Student: The surface this nanobody covers is a helix, a neighboring strand and an acidic loop on its target, a type 11 methyltransferase from Flavobacteriales, or possibly one domain of it.

Target: MTLSIEIFKTNIQQHKDAERIAQKLQSFFPDAAITFDLEDCDRILRIMTPNNDLNKVPELVKQNGFECEVLL

Starting nanobody: EVQLVESGGGLVQAGGFLRLSCELRGSTSSSYSMAWFRQAPGKEREFVAGMSVFPRYAEFVKGRFTISRDNAKSTVYLQMSSLKPEDTAIYFCARSRSIVVPPRPELFDYWGRGTQVTVSS

Modelled complex:
């Protein structure tokens, strides 16, 4: 199984929201490494995991009230 | 250029306390994640405590150590109490401009040189 890396554009503005969502994503993808870079103008979410079921990432972010779309 | 300057290590008796400091120089960003890791001789580097917006602690240090930050000084602290000989290690400060979950070493961009903590019985 290879590592999957996905980069998402978001509209998350507050660091507390980013950290909360990152923790929820970690619960769903326990093997993942997750970063949020809110200094980037696209407010980048990066997720790296051996799991290839990354289609659920935008759904989870949207369920928390934010926009999320694949950047690549 | 970004630098991490650690201080506050030393020799202390069991049951004692120390306050470690880690000053970030060369950056004005307030969004940095910070973590303390430690490494004892013959062991792997292990997470101790971290803070982005919220503090997190390794299970083995919960209740004895407190992480805090002073954004005006760009400094983060590790207040260590009830110290045990098992806490003897080099303590490293690490930082990232990103929120980092989980606090894995490879996700941190900047590392200090470490400060020695030695707890005698």
């Amino acid at each position: 199984m290879t590592l999957s890396i996905e980069i998402f554009k978001t509209n998350i503005q507050q660091h507390k929201d980013a950290e909360r969502i990152a923790q929820k994503l970690q619960s769903f993808f326990p093997d993942a490494a997750i970063t949020f870079d809110l200094e980037d103008c696209d407010r980048i979410l990066r997720i790296m995991t051996p799991n290839n079921d990354l289609n659920k990432v935008p759904e989870l972010v949207k369920q928390n009230g934010f926009e999320c779309e694949v950047l690549l | 250029e970004v630098q991490l300057v650690e201080s506050g290590g030393g020799l202390v008796q069991a049951g004692g306390f120390l306050r470690l400091s880690c000053e970030l120089r060369g950056s004005t960003s307030s969004s940095y994640s910070m973590a303390w890791f430690r490494q004892a001789p013959g062991k792997e580097r292990e997470f101790v405590a971290g803070m982005s917006v919220f503090p997190r602690y390794a299970e083995f240090v919960k209740g004895r150590f407190t992480i805090s930050r002073d954004n005006a000084k760009s400094t983060v602290y590790l207040q260590m109490s009830s110290l045990k000989p098992e806490d003897t290690a080099i303590y490293f400060c690490a930082r990232s401009r990103s929120i980092v979950v989980p606090p894995r070493p490879e996700l941190f961009d900047y590392w200090g040189r470490g400060t020695q903590v030695t707890v005698s019985s």

Tutor: The structures and binding effects here are all computed and await experimental testing. Numbering runs sequentially along each chain, with no antibody scheme. Each mutant is made from, and compared with, the best design so far, the incumbent.

Student: In CDR3, Pro102 rests against the target's Gln26. Does changing proline 102 to threonine reduce binding?

Tutor: Yes, the predicted reduction is large. Threonine hydrogen-bonds to the target's Gln26 and the backbone of Ala32 and Ile34, but the binder's Val101 loses its backbone bond to Ile34. Proline's ring may hold the loop in shape for that pairing.

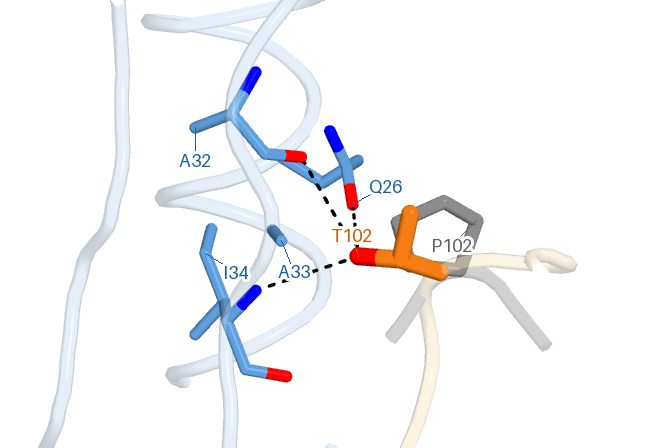
Proline 102 to threonine near the target's Gln26, Ala32, Ala33 and Ile34, with the old side chain gray, the new one orange and target residues blue. Here and below, any dashes link polar atoms that lie close in one sampled model; the text goes by what most predictions agree on, which may be fewer bonds.

Student: Ser52 in CDR2 grazes the target's Glu19. Does serine 52 to asparagine make a better or a worse binder?

Tutor: A better one, by prediction, and it becomes the incumbent. Asn52 lies against Glu19 and hydrogen-bonds to it, probably because the longer amide reaches a carboxylate that serine hardly could.

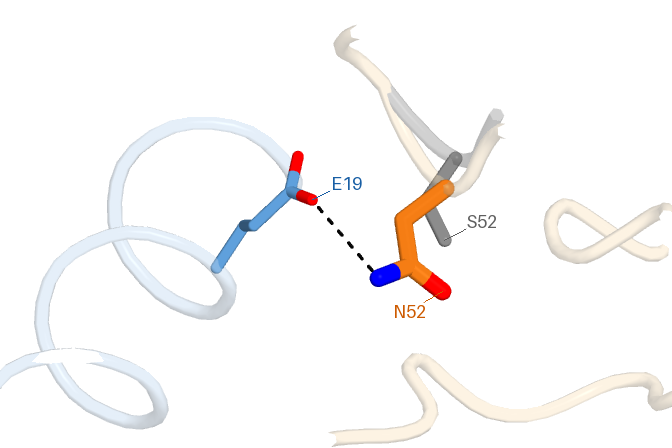
Serine 52 to asparagine beside the target's Glu19.

Student: I need something at least as good as the incumbent. Does valine 53 to threonine with proline 102 to tyrosine clear that bar? Val53, in CDR2, contacts the target's His15 and Lys16 and bonds to Glu19 through its backbone; Pro102 meets Gln26.

Tutor: No, it is predicted to fall far short. Thr53 adds a bond to Glu19 and Tyr102 still meets Gln26, but the binder's Asn52 and Phe54 lose their bonds to Glu19, and its Arg97 loses a salt bridge with the target's Asp37. Either replacement could be responsible.

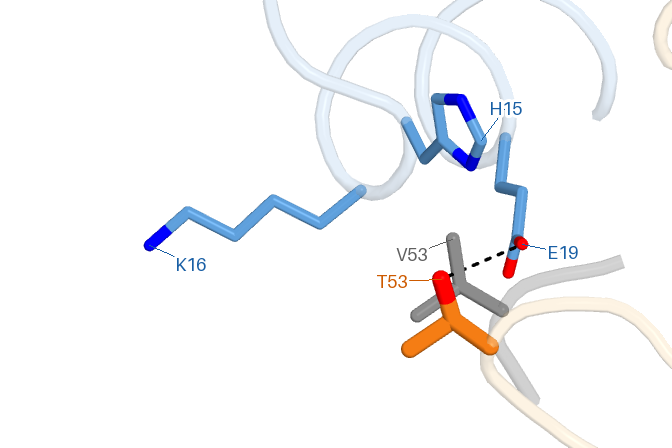
Valine 53 to threonine by the target's His15, Lys16 and Glu19.

Student: Tyr32 in CDR1 leans on the target's His15. Is tyrosine 32 to asparagine neutral when paired with proline 102 to methionine, at the Gln26 contact?

Tutor: No, it is computed to be highly detrimental. No reliable binding pose emerges, so contacts cannot explain it, though losing proline was costly before.

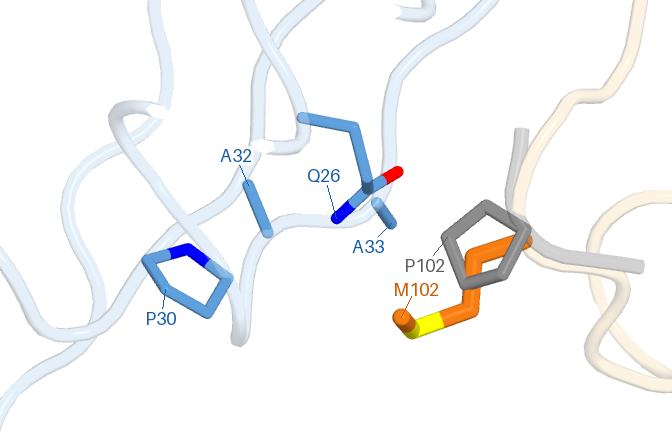
Proline 102 to methionine near the target's Gln26, Pro30, Ala32 and Ala33.

Student: At that same Gln26 contact, is binding better after proline 102 to serine alone?

Tutor: No, it is predicted to be much worse, with the binder's placement uncertain. Every replacement here has fared badly, alone or paired, suggesting that the loop needs proline's rigidity.

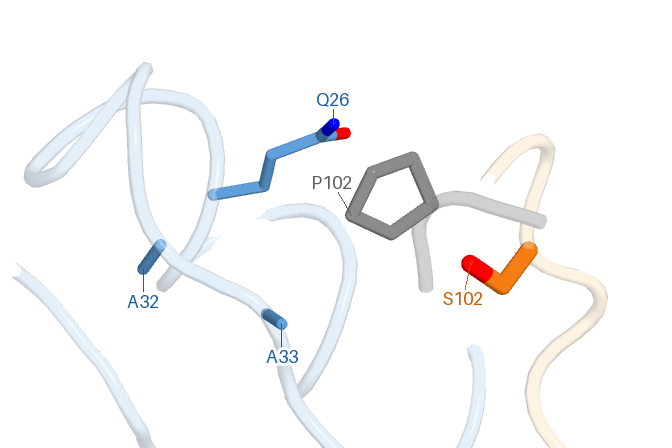
Proline 102 to serine, overlaid on the earlier pose, near the target's Gln26, Ala32 and Ala33.

Student: Ser30 in CDR1 hydrogen-bonds to the target's Glu39. Ile99 in CDR3 contacts its His15, Glu19 and Phe36, pairing backbones with Phe36. Does serine 30 to histidine with isoleucine 99 to aspartate reduce binding?

Tutor: Yes, sharply in the prediction, and no dependable pose remains. A carboxylate probably suits the space beside Phe36 and acidic Glu19 poorly, but the histidine may contribute too.

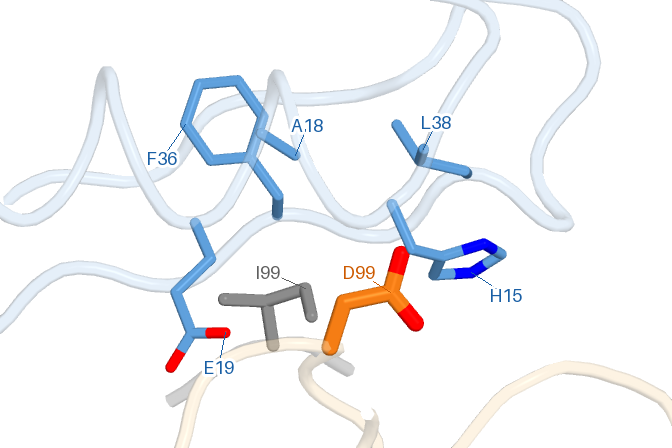
Isoleucine 99 to aspartate, overlaid on the earlier pose, among the target's His15, Ala18, Glu19, Phe36 and Leu38.

Student: In CDR1, Ser31 has no lasting target contact, while Tyr32 touches the target's His15. Do serine 31 to threonine and tyrosine 32 to histidine make a better or a worse binder?

Tutor: A better predicted binder, and both carry forward. Thr31 still makes no consistent contact, while His32 touches and hydrogen-bonds to both His15 and Glu39 on the target. Its ring can donate and accept hydrogen bonds, a plausible explanation, although the replacements are not separated.

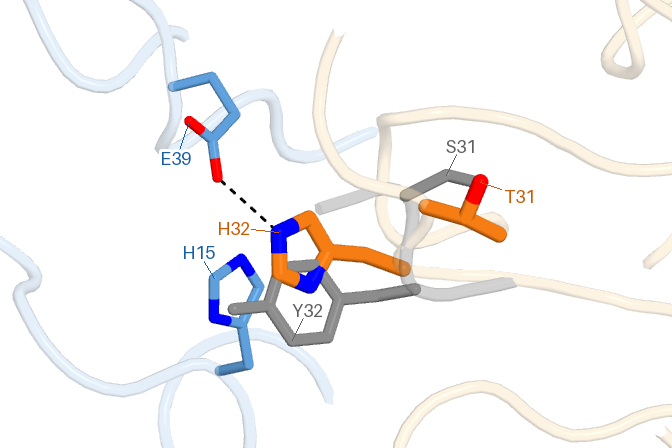
Tyrosine 32 to histidine and serine 31 to threonine, with the target's His15 and Glu39.

Student: His32 now links those two target residues. Val101 in CDR3 sits against the target's Ala22 and Gln26 and pairs backbones with Ile34. Does histidine 32 to tyrosine with valine 101 to isoleucine at least match the incumbent?

Tutor: No, it is predicted to fall short. Ile101 keeps valine's contacts and adds Gln23, but Tyr32 holds neither of histidine's partners. That lost link is the likelier cause.

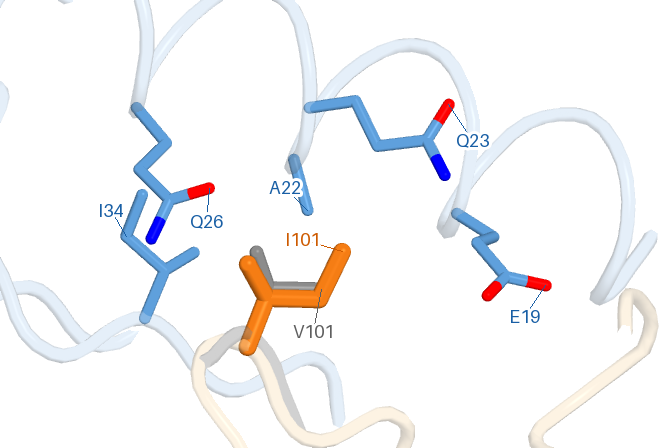
Valine 101 to isoleucine near the target's Glu19, Ala22, Gln23, Gln26 and Ile34.

Student: In CDR3, Arg97 forms a salt bridge with the target's Asp37, and Leu107 covers its Ala33 and Thr35. Is arginine 97 to asparagine with leucine 107 to histidine neutral?

Tutor: No, the modelled damage is large. Asn97 loses the bridge, His107 keeps only Ala33, and the binder's His32 and Arg104 lose bonds to the target's His15 and Asp31, respectively. Removing a positive charge beside an acidic patch probably contributes.

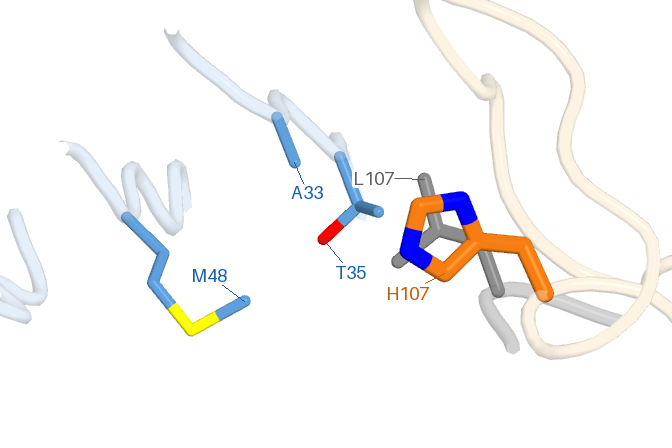
Leucine 107 to histidine near the target's Ala33, Thr35 and Met48.

Student: Ser30 now only brushes the target's Glu39, and Val53 still meets His15, Lys16 and Glu19. Is binding better after serine 30 to asparagine with valine 53 to glycine?

Tutor: No, it is expected to be far worse. Asn30 lies against Glu39, but Gly53 scarcely reaches His15. The binder's Asn52 and Phe54 lose their bonds to Glu19, although its Arg56 gains a salt bridge there. Valine may help seat CDR2 on the helix.

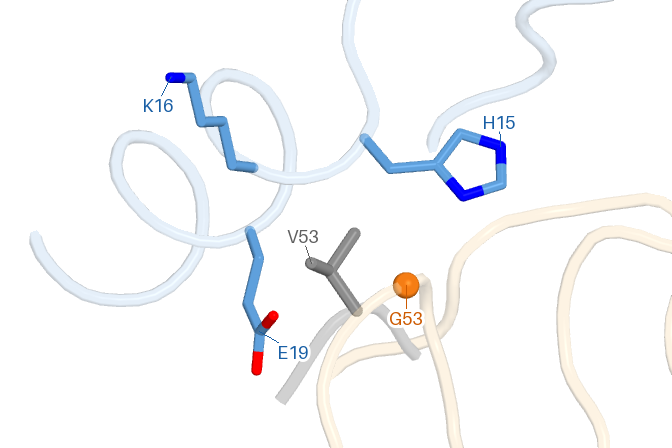
Valine 53 to glycine beside the target's His15, Lys16 and Glu19.

Student: Arg56 in CDR2 skims the target's Gln26, and Val100 in CDR3 rests on its Thr35. Does arginine 56 to serine with valine 100 to isoleucine reduce binding?

Tutor: No, predicted binding increases, and this pair joins the incumbent. Ser56 has no regular contact and Ile100 only grazes Ile34 and Thr35. The binder's Arg97 now also touches the target's Glu39, and its Leu107 trades Thr35 for Met48. These shifts do not clearly explain the gain.

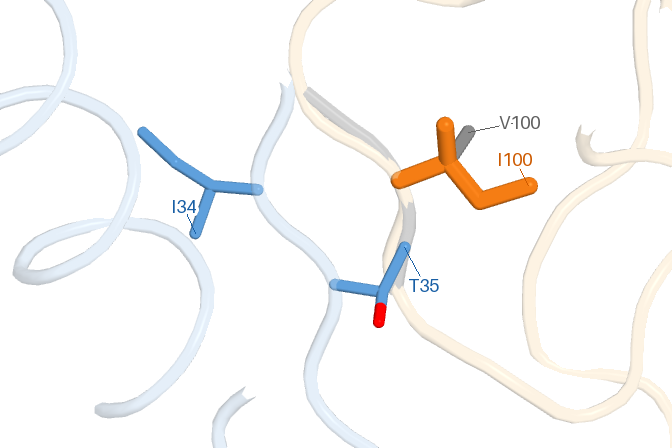
Valine 100 to isoleucine near the target's Ile34 and Thr35.

Student: Ser30 now lies against the target's Glu39. Val101 contacts its Ala22, Gln23 and Gln26 and pairs with Ile34. Do serine 30 to alanine and valine 101 to proline give a better or a worse binder?

Tutor: A much worse one, as modelled. The pose shifts: Pro101 loses steady contact, Ala30 moves onto the target's His15, and the binder's His32 loses both hydrogen bonds. Proline has no backbone NH to donate, which may undo the pairing with Ile34.

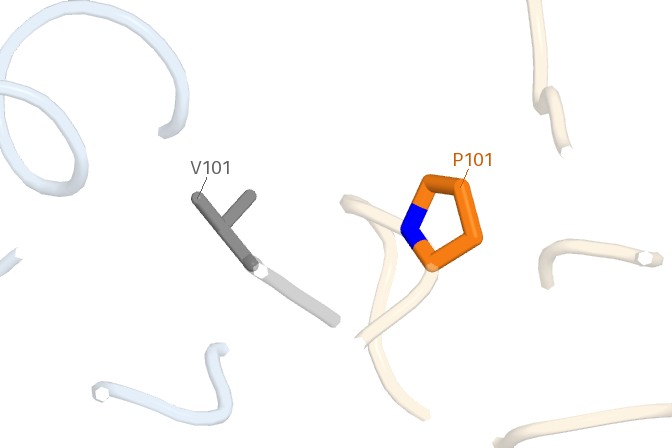
Valine 101 to proline, with the old binder overlaid on the new pose and no target residue near enough to draw.

Student: His32 bonds to the target's His15 and Glu39, while Ile100 lightly touches Ile34 and Thr35. Does histidine 32 to tyrosine with isoleucine 100 to valine meet the incumbent's standard?

Tutor: No, its predicted binding is weaker. Val100 makes the same light contacts, and Tyr32 touches His15 without either hydrogen bond. The binder's Leu107 also returns from Met48 to Thr35. Both mutants restoring tyrosine do worse, which points toward histidine, though each carries another replacement.

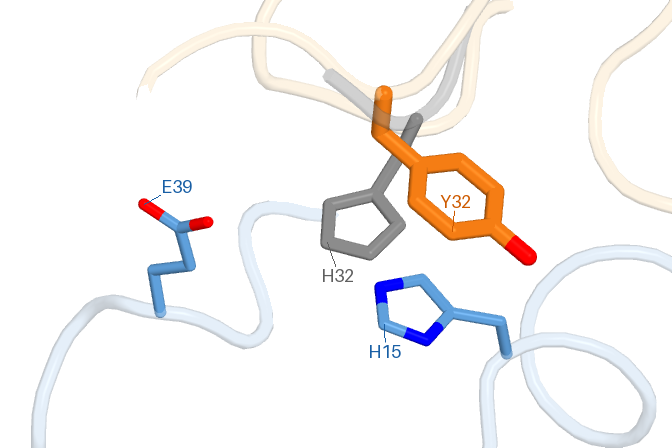
Histidine 32 to tyrosine by the target's His15 and Glu39.

Student: Arg97 engages the target's Asp37 and Glu39, and Val101 touches both helix and strand. Is arginine 97 to leucine with valine 101 to aspartate neutral?

Tutor: No, it is predicted to be severely detrimental, with no trustworthy pose. Leucine cannot form the salt bridge, and aspartate puts charge where a nonpolar side chain fitted. Either might suffice.

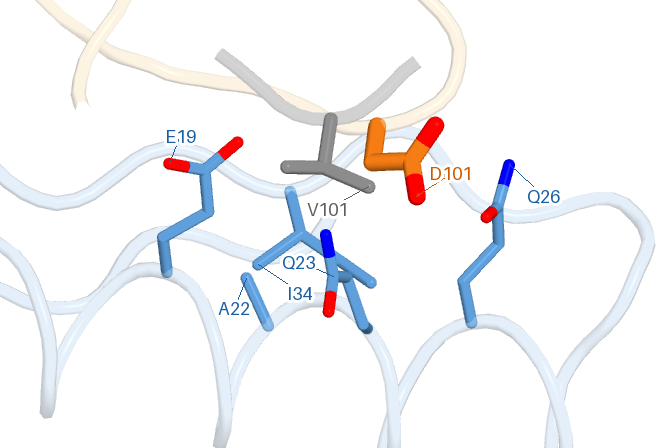
Valine 101 to aspartate, overlaid on the earlier pose, near the target's Glu19, Ala22, Gln23, Gln26 and Ile34.

Student: Leu107 rests on the target's Met48. Is binding better after leucine 107 to threonine?

Tutor: No, it is computed to be worse. Thr107 keeps no stable contact, probably being too short and polar to cover the methionine.

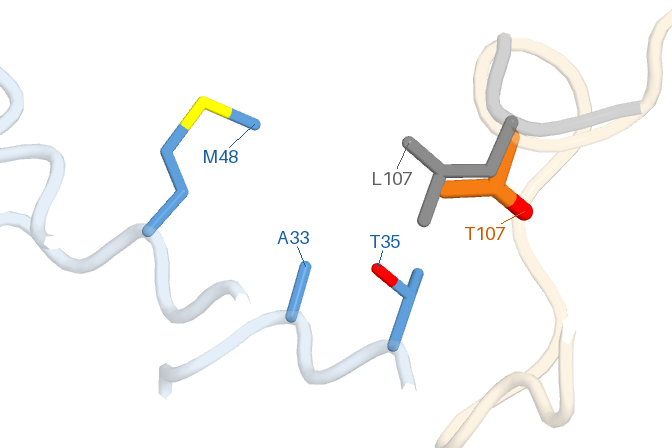
Leucine 107 to threonine near the target's Ala33, Thr35 and Met48.

Student: With Arg97 on the target's Asp37 and Glu39, and Leu107 on Met48, does arginine 97 to aspartate with leucine 107 to serine reduce binding?

Tutor: Yes, the predicted drop is large. Neither new residue holds a contact, and the binder's His32 and Arg104 lose bonds to the target's Glu39 and Asp31, respectively. Charge repulsion probably compounds the lost nonpolar contact.

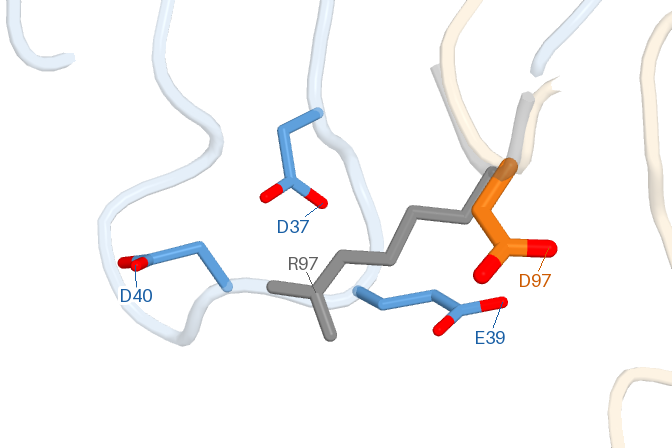
Arginine 97 to aspartate near the target's Asp37, Glu39 and Asp40.

Student: Val101 meets the target's Ala22, Gln23, Gln26 and Ile34, and Leu107 its Met48. Does valine 101 to glutamate with leucine 107 to proline at least equal the incumbent?

Tutor: No, it falls far short in the prediction, and no credible pose is found. Burying a charge or kinking CDR3 could each be the cause.

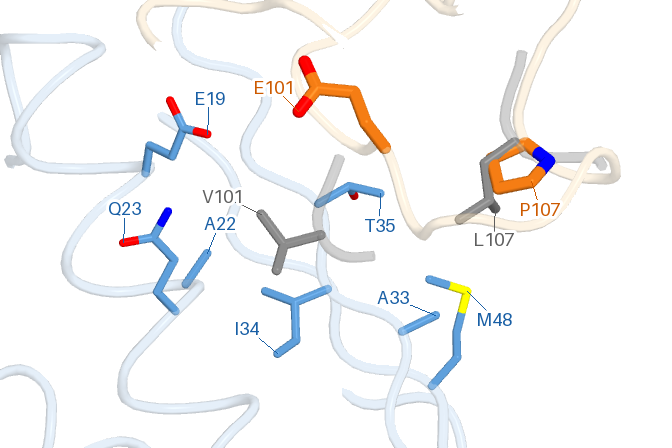
Valine 101 to glutamate and leucine 107 to proline, overlaid on the earlier pose, with target residues including Ala22, Gln23, Ile34 and Met48.

Student: Which design is best overall?

Tutor: The one carrying Thr31, His32, Asn52, Ser56 and Ile100. It is predicted to bind far better than the start, with a confidently modelled interface.

Its sequence: EVQLVESGGGLVQAGGFLRLSCELRGSTSSTHSMAWFRQAPGKEREFVAGMNVFPSYAEFVKGRFTISRDNAKSTVYLQMSSLKPEDTAIYFCARSRSIIVPPRPELFDYWGRGTQVTVSS

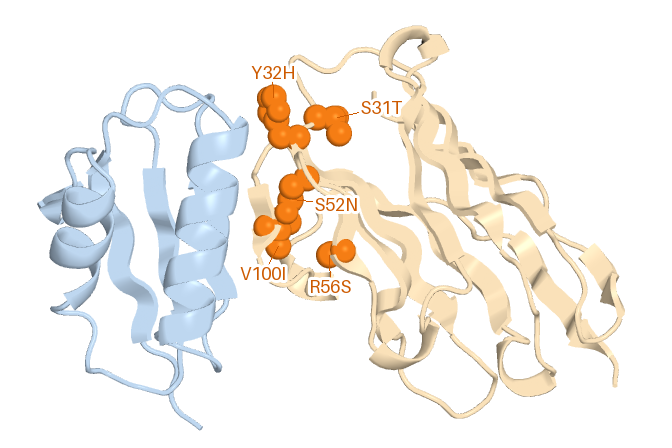
The final complex, with the target pale blue, the binder pale orange and side chains that differ from the start as orange spheres.

Student: What does this target want from a binder?

Tutor: The predictions favor polar partners for its acidic residues: the binder's Asn52 for Glu19, Arg97 for Asp37, and His32 between Glu39 and His15. They favor nonpolar Val53 and Phe54 on the target's helix, and Leu107 on its Met48. The binder's Ile99 and Val101 should pair backbones with the target's Phe36 and Ile34, with Pro102 probably bracing the loop and Arg104 bonding to the backbone of the target's Asp31.

They disfavor replacing Pro102 or putting short, polar threonine at 107. Less certainly, since these replacements came in pairs, they argue against acids at 97, 99 or 101, proline at 101 or 107, and giving up Val53, His32 or the positive charge at 97.